Researcher: The target is ribosome modulation factor from Paenarthrobacter: MSPTLSNAEILRCQQEGYNAYLEGKQPRACPYKLGTPEGEAMGDAWFRGYAASKTDRAKANKASEQTGSQ

The starting antibody Fv, numbered sequentially along each chain, is: VH: EVQLVESGGGLVQPGGSLRLSCAASGFDVANYFIHWVRQAPGKGLEWLGEIILRYGMIDYADSVKGRFTISADTSKNTAYLQMNSLRAEDTAVYYCARTESSSEDQGFRYWGQGTLVTVSS VL: DIQMTQSPSSLSASVGDRVTITCRASQDIYSDLAWYQQKPGKAPKLLIYSASSLQSGVPSRFSGSGSGTDFTLTISSLQPEDFATYYCQQYLSATITFGQGTKVEIK

This is the structural model for those sequences.
């Protein structure tokens, strides 16, 4: 029987991954064990958050370059 | 059972290229960090880089960045190390290795037996 | 990069001796440290991860301690099969680095 993650659990994993990028952590710092359905779901959420954080930083840097070139 | 087998080593001239394979069995290569580590004769261990294909994340040691490329192919359950612009100091036994998936257990638990690359004129 | 310095580079010991190998990181790595054993012609074998966690199947005479920058591998009673080279490894940073190795030889 495969556990179903709640929306709150998914969002927590995503936020954890988002913060990990801001803290300078590496992708291998993901705490969730792949190879089980539950672990893959948590890991996928974590990496989505991690990737979103990286994208947001890139957008912020681009915006800063456009405005900060004053 | 988890196993890793390197292949593709051999003799190559300076400036040449060589592709090493790390064939995985007992697990899906895409779901784990696969590392490449080399050891020059009589010397210590040097980490070269890592890949986790599921998330498209690859990283390299500065010493090989730009010359070496890590990739993986899920259809063959195999990771690769493409080595270009080879130099004499690249002569080494090349290992692939895998961690467990958890950050708390990041030791390199599984290693292949290694494949020798000799760069010599 | 985080530099890992092992001491000593080599040592001679007898069966039954207590052996201590140290590893110093150039900056705080918390407990993100592993120890490996390697015999000639073989791949390294994981002994300790997370500074002090004993890998499954490794004899209890092996132990790890330390945190931050100073770490120790101890073999409480050296056995004939323990003559090998030992490496520490940090895995905190993007670039993973190993110590230079400590060769344990028969006295």
């Amino acid at each position: 029987m495969s556990p179903t993650l709640s929306n709150a659990e998914i969002l927590r994993c995503q936020q954890e991954g988002y913060n990990a990028y801001l803290e300078g952590k590496q992708p291998r710092a993901c705490p969730y064990k792949l190879g089980t359905p539950e672990g893959e779901a948590m890991g996928d959420a974590w990496f989505r958050g991690y990737a979103a954080s990286k994208t947001d930083r890139a957008k912020a840097n681009k915006a800063s370059e456009q405005t900060g070139s004053q | 059972e988890v196993q890793l087998v390197e292949s593709g080593g051999g003799l190559v001239q300076p400036g040449g290229s060589l592709r090493l394979s790390c064939a995985a069995s007992g697990f899906d290569v895409a779901n784990y960090f696969i590392h490449w580590v080399r050891q020059a004769p009589g010397k210590g261990l040097e980490w070269l880089g890592e890949i986790i294909l599921r998330y498209g994340m690859i990283d390299y040691a500065d010493s090989v960045k730009g010359r070496f490329t890590i990739s993986a192919d899920t259809s063959k359950n195999t990771a690769y190390l493409q080595m270009n612009s080879l130099r004499a100091e690249d002569t080494a036994v090349y290992y692939c290795a895998r961690t467990e998936s958890s950050s708390e257990d990041q030791g390199f638990r599984y290693w292949g037996q290694g494949t020798l690359v000799t760069v010599s004129s | 990069d985080i530099q890992m310095t092992q001491s000593p580079s080599s040592l001679s010991a007898s069966v039954g001796d207590r052996v201590t190998i140290t590893c110093r990181a150039s900056q705080d790595i918390y407990s993100d440290l592993a120890w490996y054993q390697q015999k000639p012609g073989k791949a390294p074998k994981l002994l300790i991860y997370s500074a002090s966690s004993l890998q499954s199947g490794v004899p209890s005479r092996f132990s790890g301690s330390g945190s931050g920058t100073d770490f120790t591998l101890t073999i409480s009673s050296l056995q004939p099969e323990d003559f090998a080279t030992y490496y520490c490894q940090q895995y905190l940073s993007a670039t993973i680095t190993f110590g230079q190795g400590t060769k344990v030889e028969i006295k």

Modeller: All structures and binding effects here are predicted, not measured.

Researcher: The first round is heavy-chain Y32F/S102T. The old residues only graze target L34 and P31, respectively. What happens?

Modeller: It comes out behind the starting design in the prediction, with no reliable pose. Such marginal contacts don't explain why.

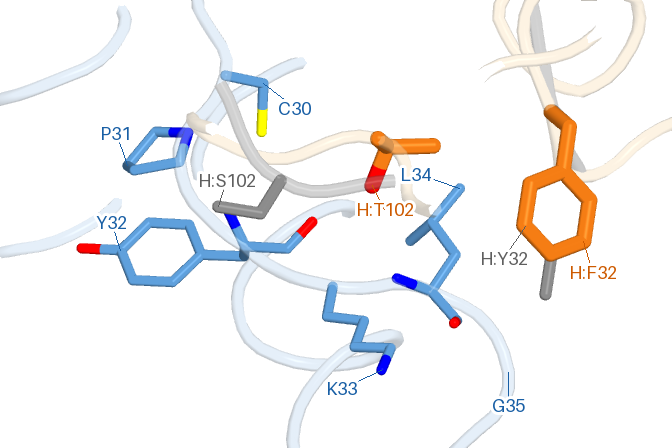
Heavy-chain Y32F/S102T is overlaid on the starting pose, with old side chains gray, new ones orange and target C30 through G35 blue. Each close-up shows one of several predicted models, with close polar atoms joined by dashes; the text counts only contacts that most of the models share.

Researcher: And heavy-chain N31D with light-chain A94S? N31 rests on target L34, and A94's backbone hydrogen-bonds to target R28.

Modeller: The prediction puts it behind. Both contacts persist and the serine reaches target Q26, but heavy-chain Y55 loses its hydrogen bond to target D44's backbone. Aspartate may be uncomfortable against leucine.

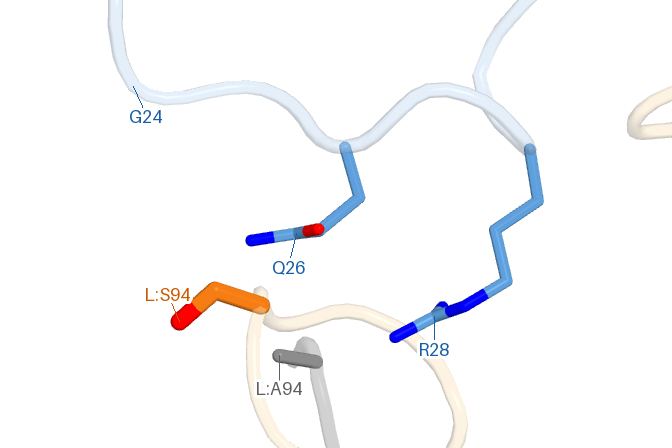
Light-chain A94S appears beside target Q26 and R28.

Researcher: What about heavy-chain R54A/Y55N with light-chain I96W? R54 forms salt bridges with target E40 and D44, Y55 covers target L34, G43, D44 and F47, and I96 touches target R28.

Modeller: That falls far behind, without a dependable pose. Removing the salt bridges or crowding target R28 could each be responsible.

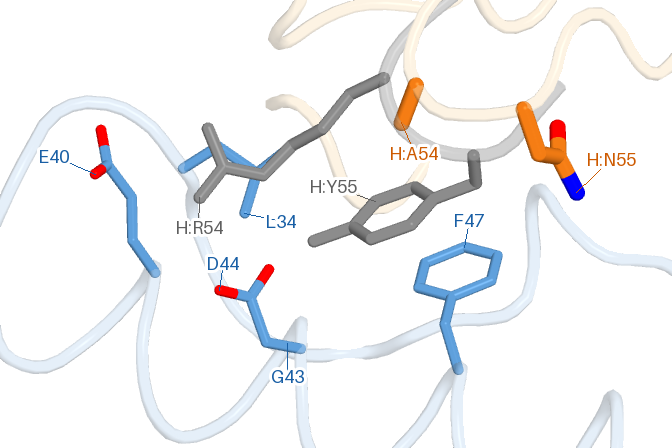
Heavy-chain R54A/Y55N is overlaid on the parent's pose near target E40, D44 and F47.

Researcher: Next is heavy-chain R54G/S101T with light-chain S93G. R54 pairs with those acids, S101 touches target K33, and S93's backbone bonds to target R28.

Modeller: It too comes out far behind, and its placement is uncertain. Losing arginine is again a suspect, though the glycines might also loosen their loops.

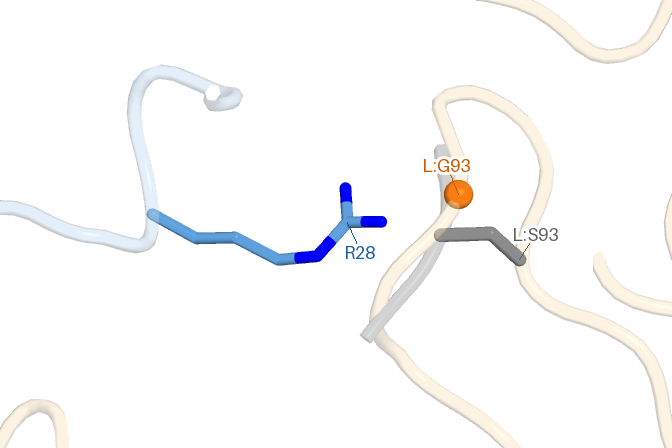
Light-chain S93G is shown with target R28.

Researcher: How does heavy-chain F33H/E50Q with light-chain L92Q fare? F33 lies against target P27 and R28, E50 forms a salt bridge with that arginine, and L92 skims target Q26 and R28.

Modeller: Far behind in the prediction, with no trustworthy pose. Neutralizing the arginine's partner is a plausible cause, but it isn't isolated.

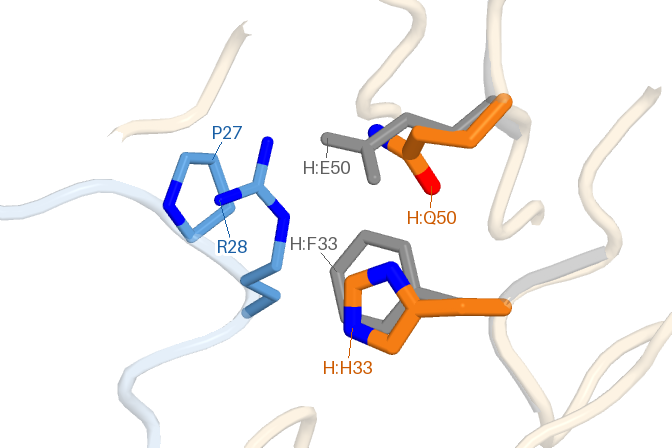
Heavy-chain F33H/E50Q is overlaid on the parent's pose beside target P27 and R28.

Researcher: And heavy-chain N31L/S103A/D105E? N31 touches target L34, S103 touches target A29, and D105 has no steady contact.

Modeller: This comes out ahead and becomes the parent. L31 meets target L34, while A103 keeps its packing and adds a backbone-to-backbone hydrogen bond with target C30. Nonpolar side chains probably suit these nonpolar partners, though no single substitution can take the credit.

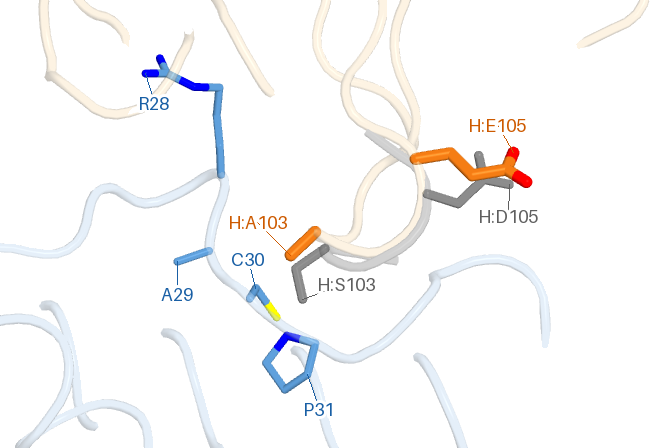
Heavy-chain S103A/D105E appears with target R28 through P31.

Researcher: Then heavy-chain Y55G/S101G? Besides its broad packing, Y55 hydrogen-bonds to target D44. S101 now touches target L34 and bonds to its backbone.

Modeller: The pair moves ahead in the prediction and is carried forward. The glycines hardly touch the target, but heavy-chain L31, F33 and I52 gain contacts with target G35, F47 and L34, respectively. Removing bulk may let these neighbours settle closer, outweighing the lost hydrogen bonds.

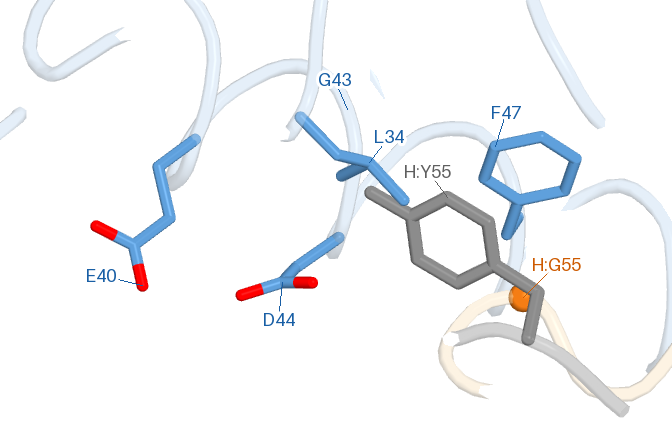
Heavy-chain Y55G is shown near target L34, D44 and F47.

Researcher: What about light-chain I96Y alone, where isoleucine rests against target R28?

Modeller: It lands far behind the parent, with no reliable pose. Together with the earlier tryptophan variant, this suggests there is little room for an aromatic ring.

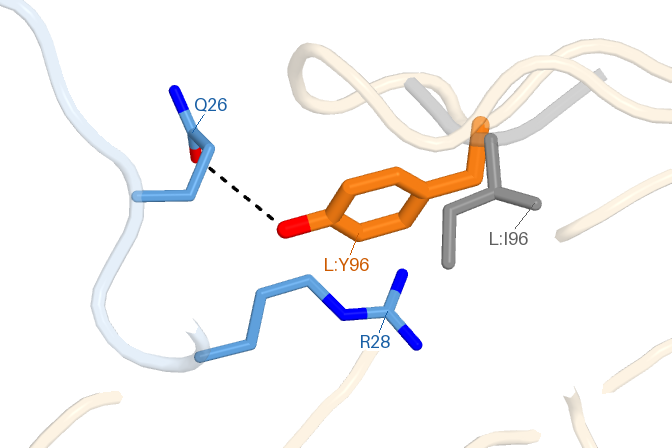
Light-chain I96Y appears beside target Q26 and R28.

Researcher: And heavy-chain L31K with light-chain A94T? L31 contacts target L34 and G35, while A94 now just brushes target Q26 and R28.

Modeller: The prediction leaves it far behind. Lysine forms a salt bridge with target E40, and threonine hydrogen-bonds to target Q26 and R28. However, the leucine's packing disappears, as does heavy-chain A103's bond to target C30. The new polar contacts apparently don't compensate.

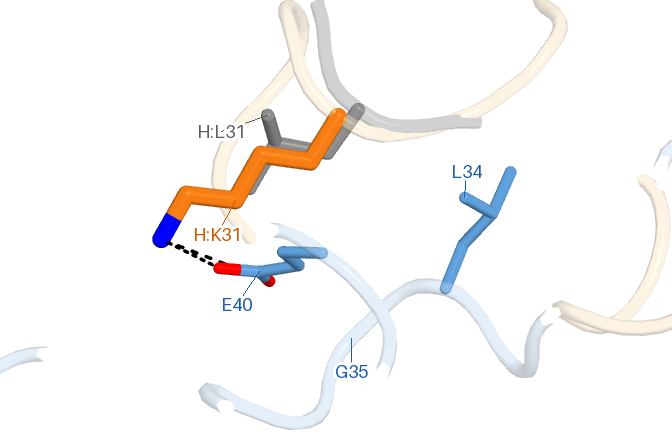
Heavy-chain L31K is shown with target L34, G35 and E40.

Researcher: How about heavy-chain L31F/H35Y/S102A? L31 sits on target L34 and G35, H35 grazes target R28, and S102 touches target K33.

Modeller: That round comes out far behind, with no convincing placement. Either larger ring might crowd the interface, but the effects can't be separated.

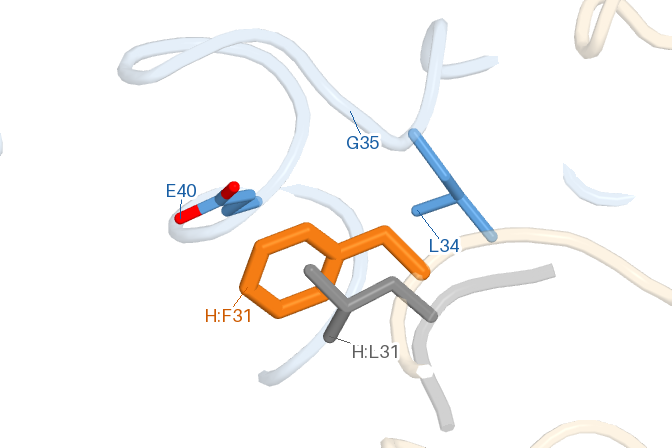
Heavy-chain L31F appears near target L34, G35 and E40.

Researcher: What does heavy-chain R54T do alone? The arginine lies along target L34 and pairs with target E40 and D44.

Modeller: It falls behind in the prediction. Threonine keeps the leucine contact but loses the salt bridges, which suggests that a long, positive side chain suits this acidic patch.

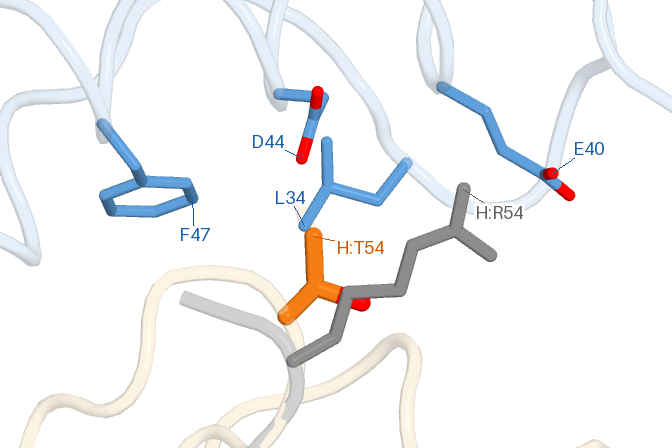
Heavy-chain R54T is shown beside target L34, E40 and D44.

Researcher: And heavy-chain G55A? The glycine scarcely reaches target L34 and F47.

Modeller: Alanine comes out ahead, giving a new parent. It packs against target F47, and light-chain A94 regains its backbone bond to target R28. A methyl group probably fills a small hydrophobic gap without displacing its neighbours.

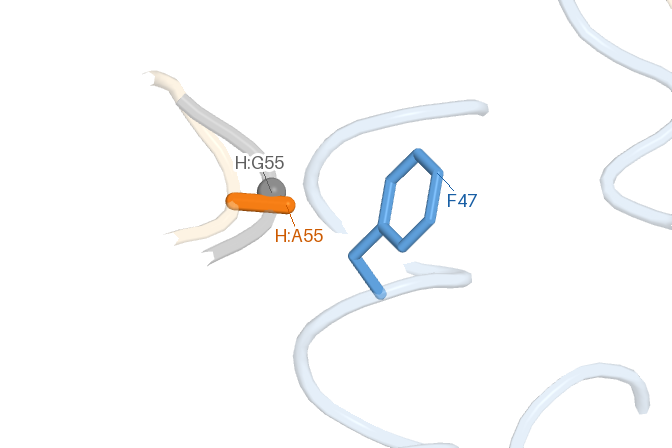
Heavy-chain G55A appears with target F47.

Researcher: Next is heavy-chain A55Y/M57I. A55 touches target F47, and M57 spans target P27, F47, Y50 and A51.

Modeller: The prediction places it far behind. Tyrosine recovers its hydrogen bonds to target D44, but isoleucine misses target Y50 and A51, and heavy-chain F33 loses target F47. Renewed bulk, shorter reach or both may be to blame.

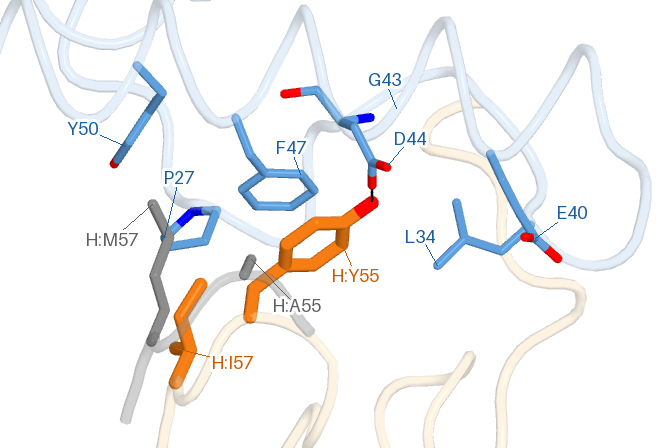
Heavy-chain A55Y/M57I is shown with target P27, D44, F47 and Y50.

Researcher: What about heavy-chain D28T? The aspartate has no lasting target contact.

Modeller: It comes out far behind. Threonine makes no steady contact either, yet target L34 exchanges heavy-chain L31 and I52 for heavy-chain Y32 and F33. A change in loop shape is possible, but the contacts don't establish a cause.

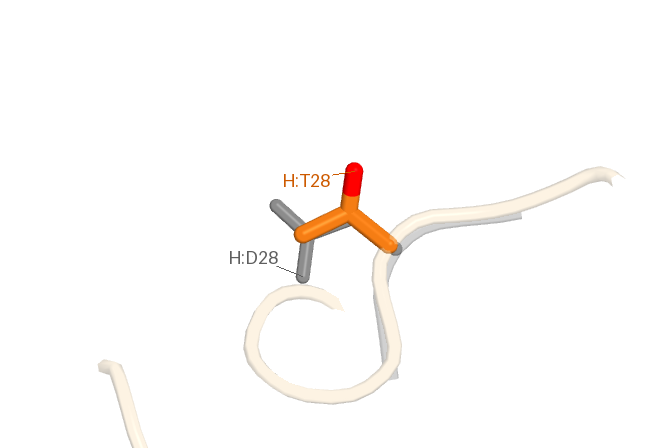
Heavy-chain D28T is shown with no target residue close enough to draw.

Researcher: And heavy-chain G101V with light-chain A94Y? G101 skims target Y32 and K33, and A94's backbone bonds to target R28.

Modeller: It ends up far behind in the prediction. Valine packs against target K33, and tyrosine adds contacts with target K25, Q26, P27 and Y50, but heavy-chain A103 again loses its bond to target C30. The added bulk may pull that loop out of register.

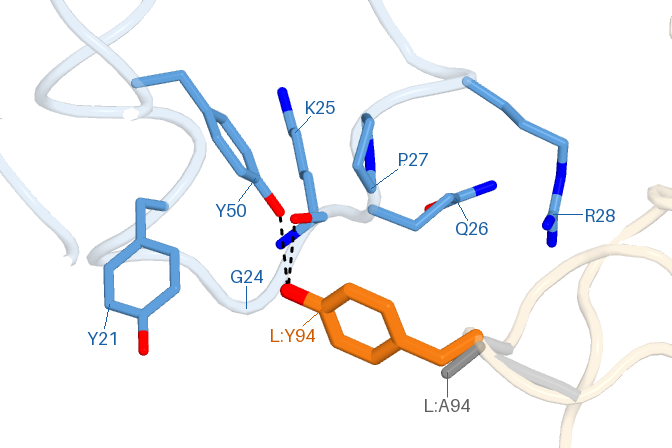
Light-chain A94Y appears with target K25 through R28 and Y50.

Researcher: Which design is best overall?

Modeller: The one carrying heavy-chain N31L/Y55A/S101G/S103A/D105E with an unchanged light chain. It comes out far ahead of the start, with a confidently predicted interface: VH: EVQLVESGGGLVQPGGSLRLSCAASGFDVALYFIHWVRQAPGKGLEWLGEIILRAGMIDYADSVKGRFTISADTSKNTAYLQMNSLRAEDTAVYYCARTEGSAEEQGFRYWGQGTLVTVSS VL: DIQMTQSPSSLSASVGDRVTITCRASQDIYSDLAWYQQKPGKAPKLLIYSASSLQSGVPSRFSGSGSGTDFTLTISSLQPEDFATYYCQQYLSATITFGQGTKVEIK

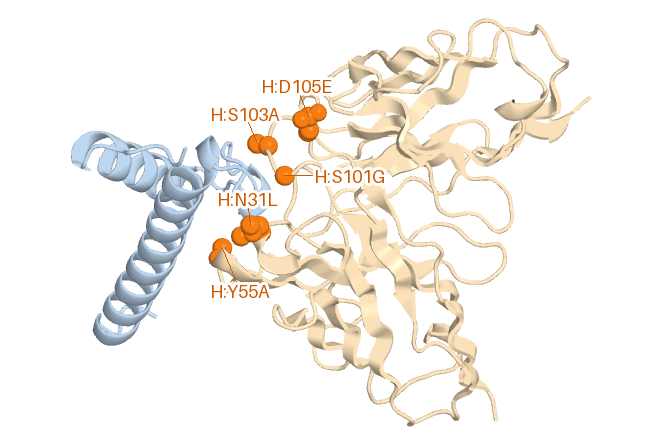
The whole final complex shows the target in pale blue, the binder in pale orange and the substituted side chains as orange spheres.

Researcher: So what does this target want from a binder?

Modeller: The predictions favor a snug site for target R28: an acid at heavy-chain 50, packing from heavy-chain F33 and Q106 and light-chain I96, and backbone hydrogen bonds from light-chain 91, 93 and 94. They also favor arginine at heavy-chain 54, facing target E40 and D44.

Around those charges, they favor closely fitted nonpolar side chains: heavy-chain L31 and I52 on target L34, a small alanine at heavy-chain 55 on target F47, and a long methionine at heavy-chain 57 reaching target Y50. Heavy-chain A103 adds its backbone bond to target C30. Among these nonpolar choices, only the alanine at 55 is isolated by a single substitution.

They argue against aromatics at light-chain 96, threonine at heavy-chain 28 and, less certainly, bulk at heavy-chain 55 or light-chain 94. Extra contacts tend not to improve predicted binding when they cost existing packing or backbone bonds.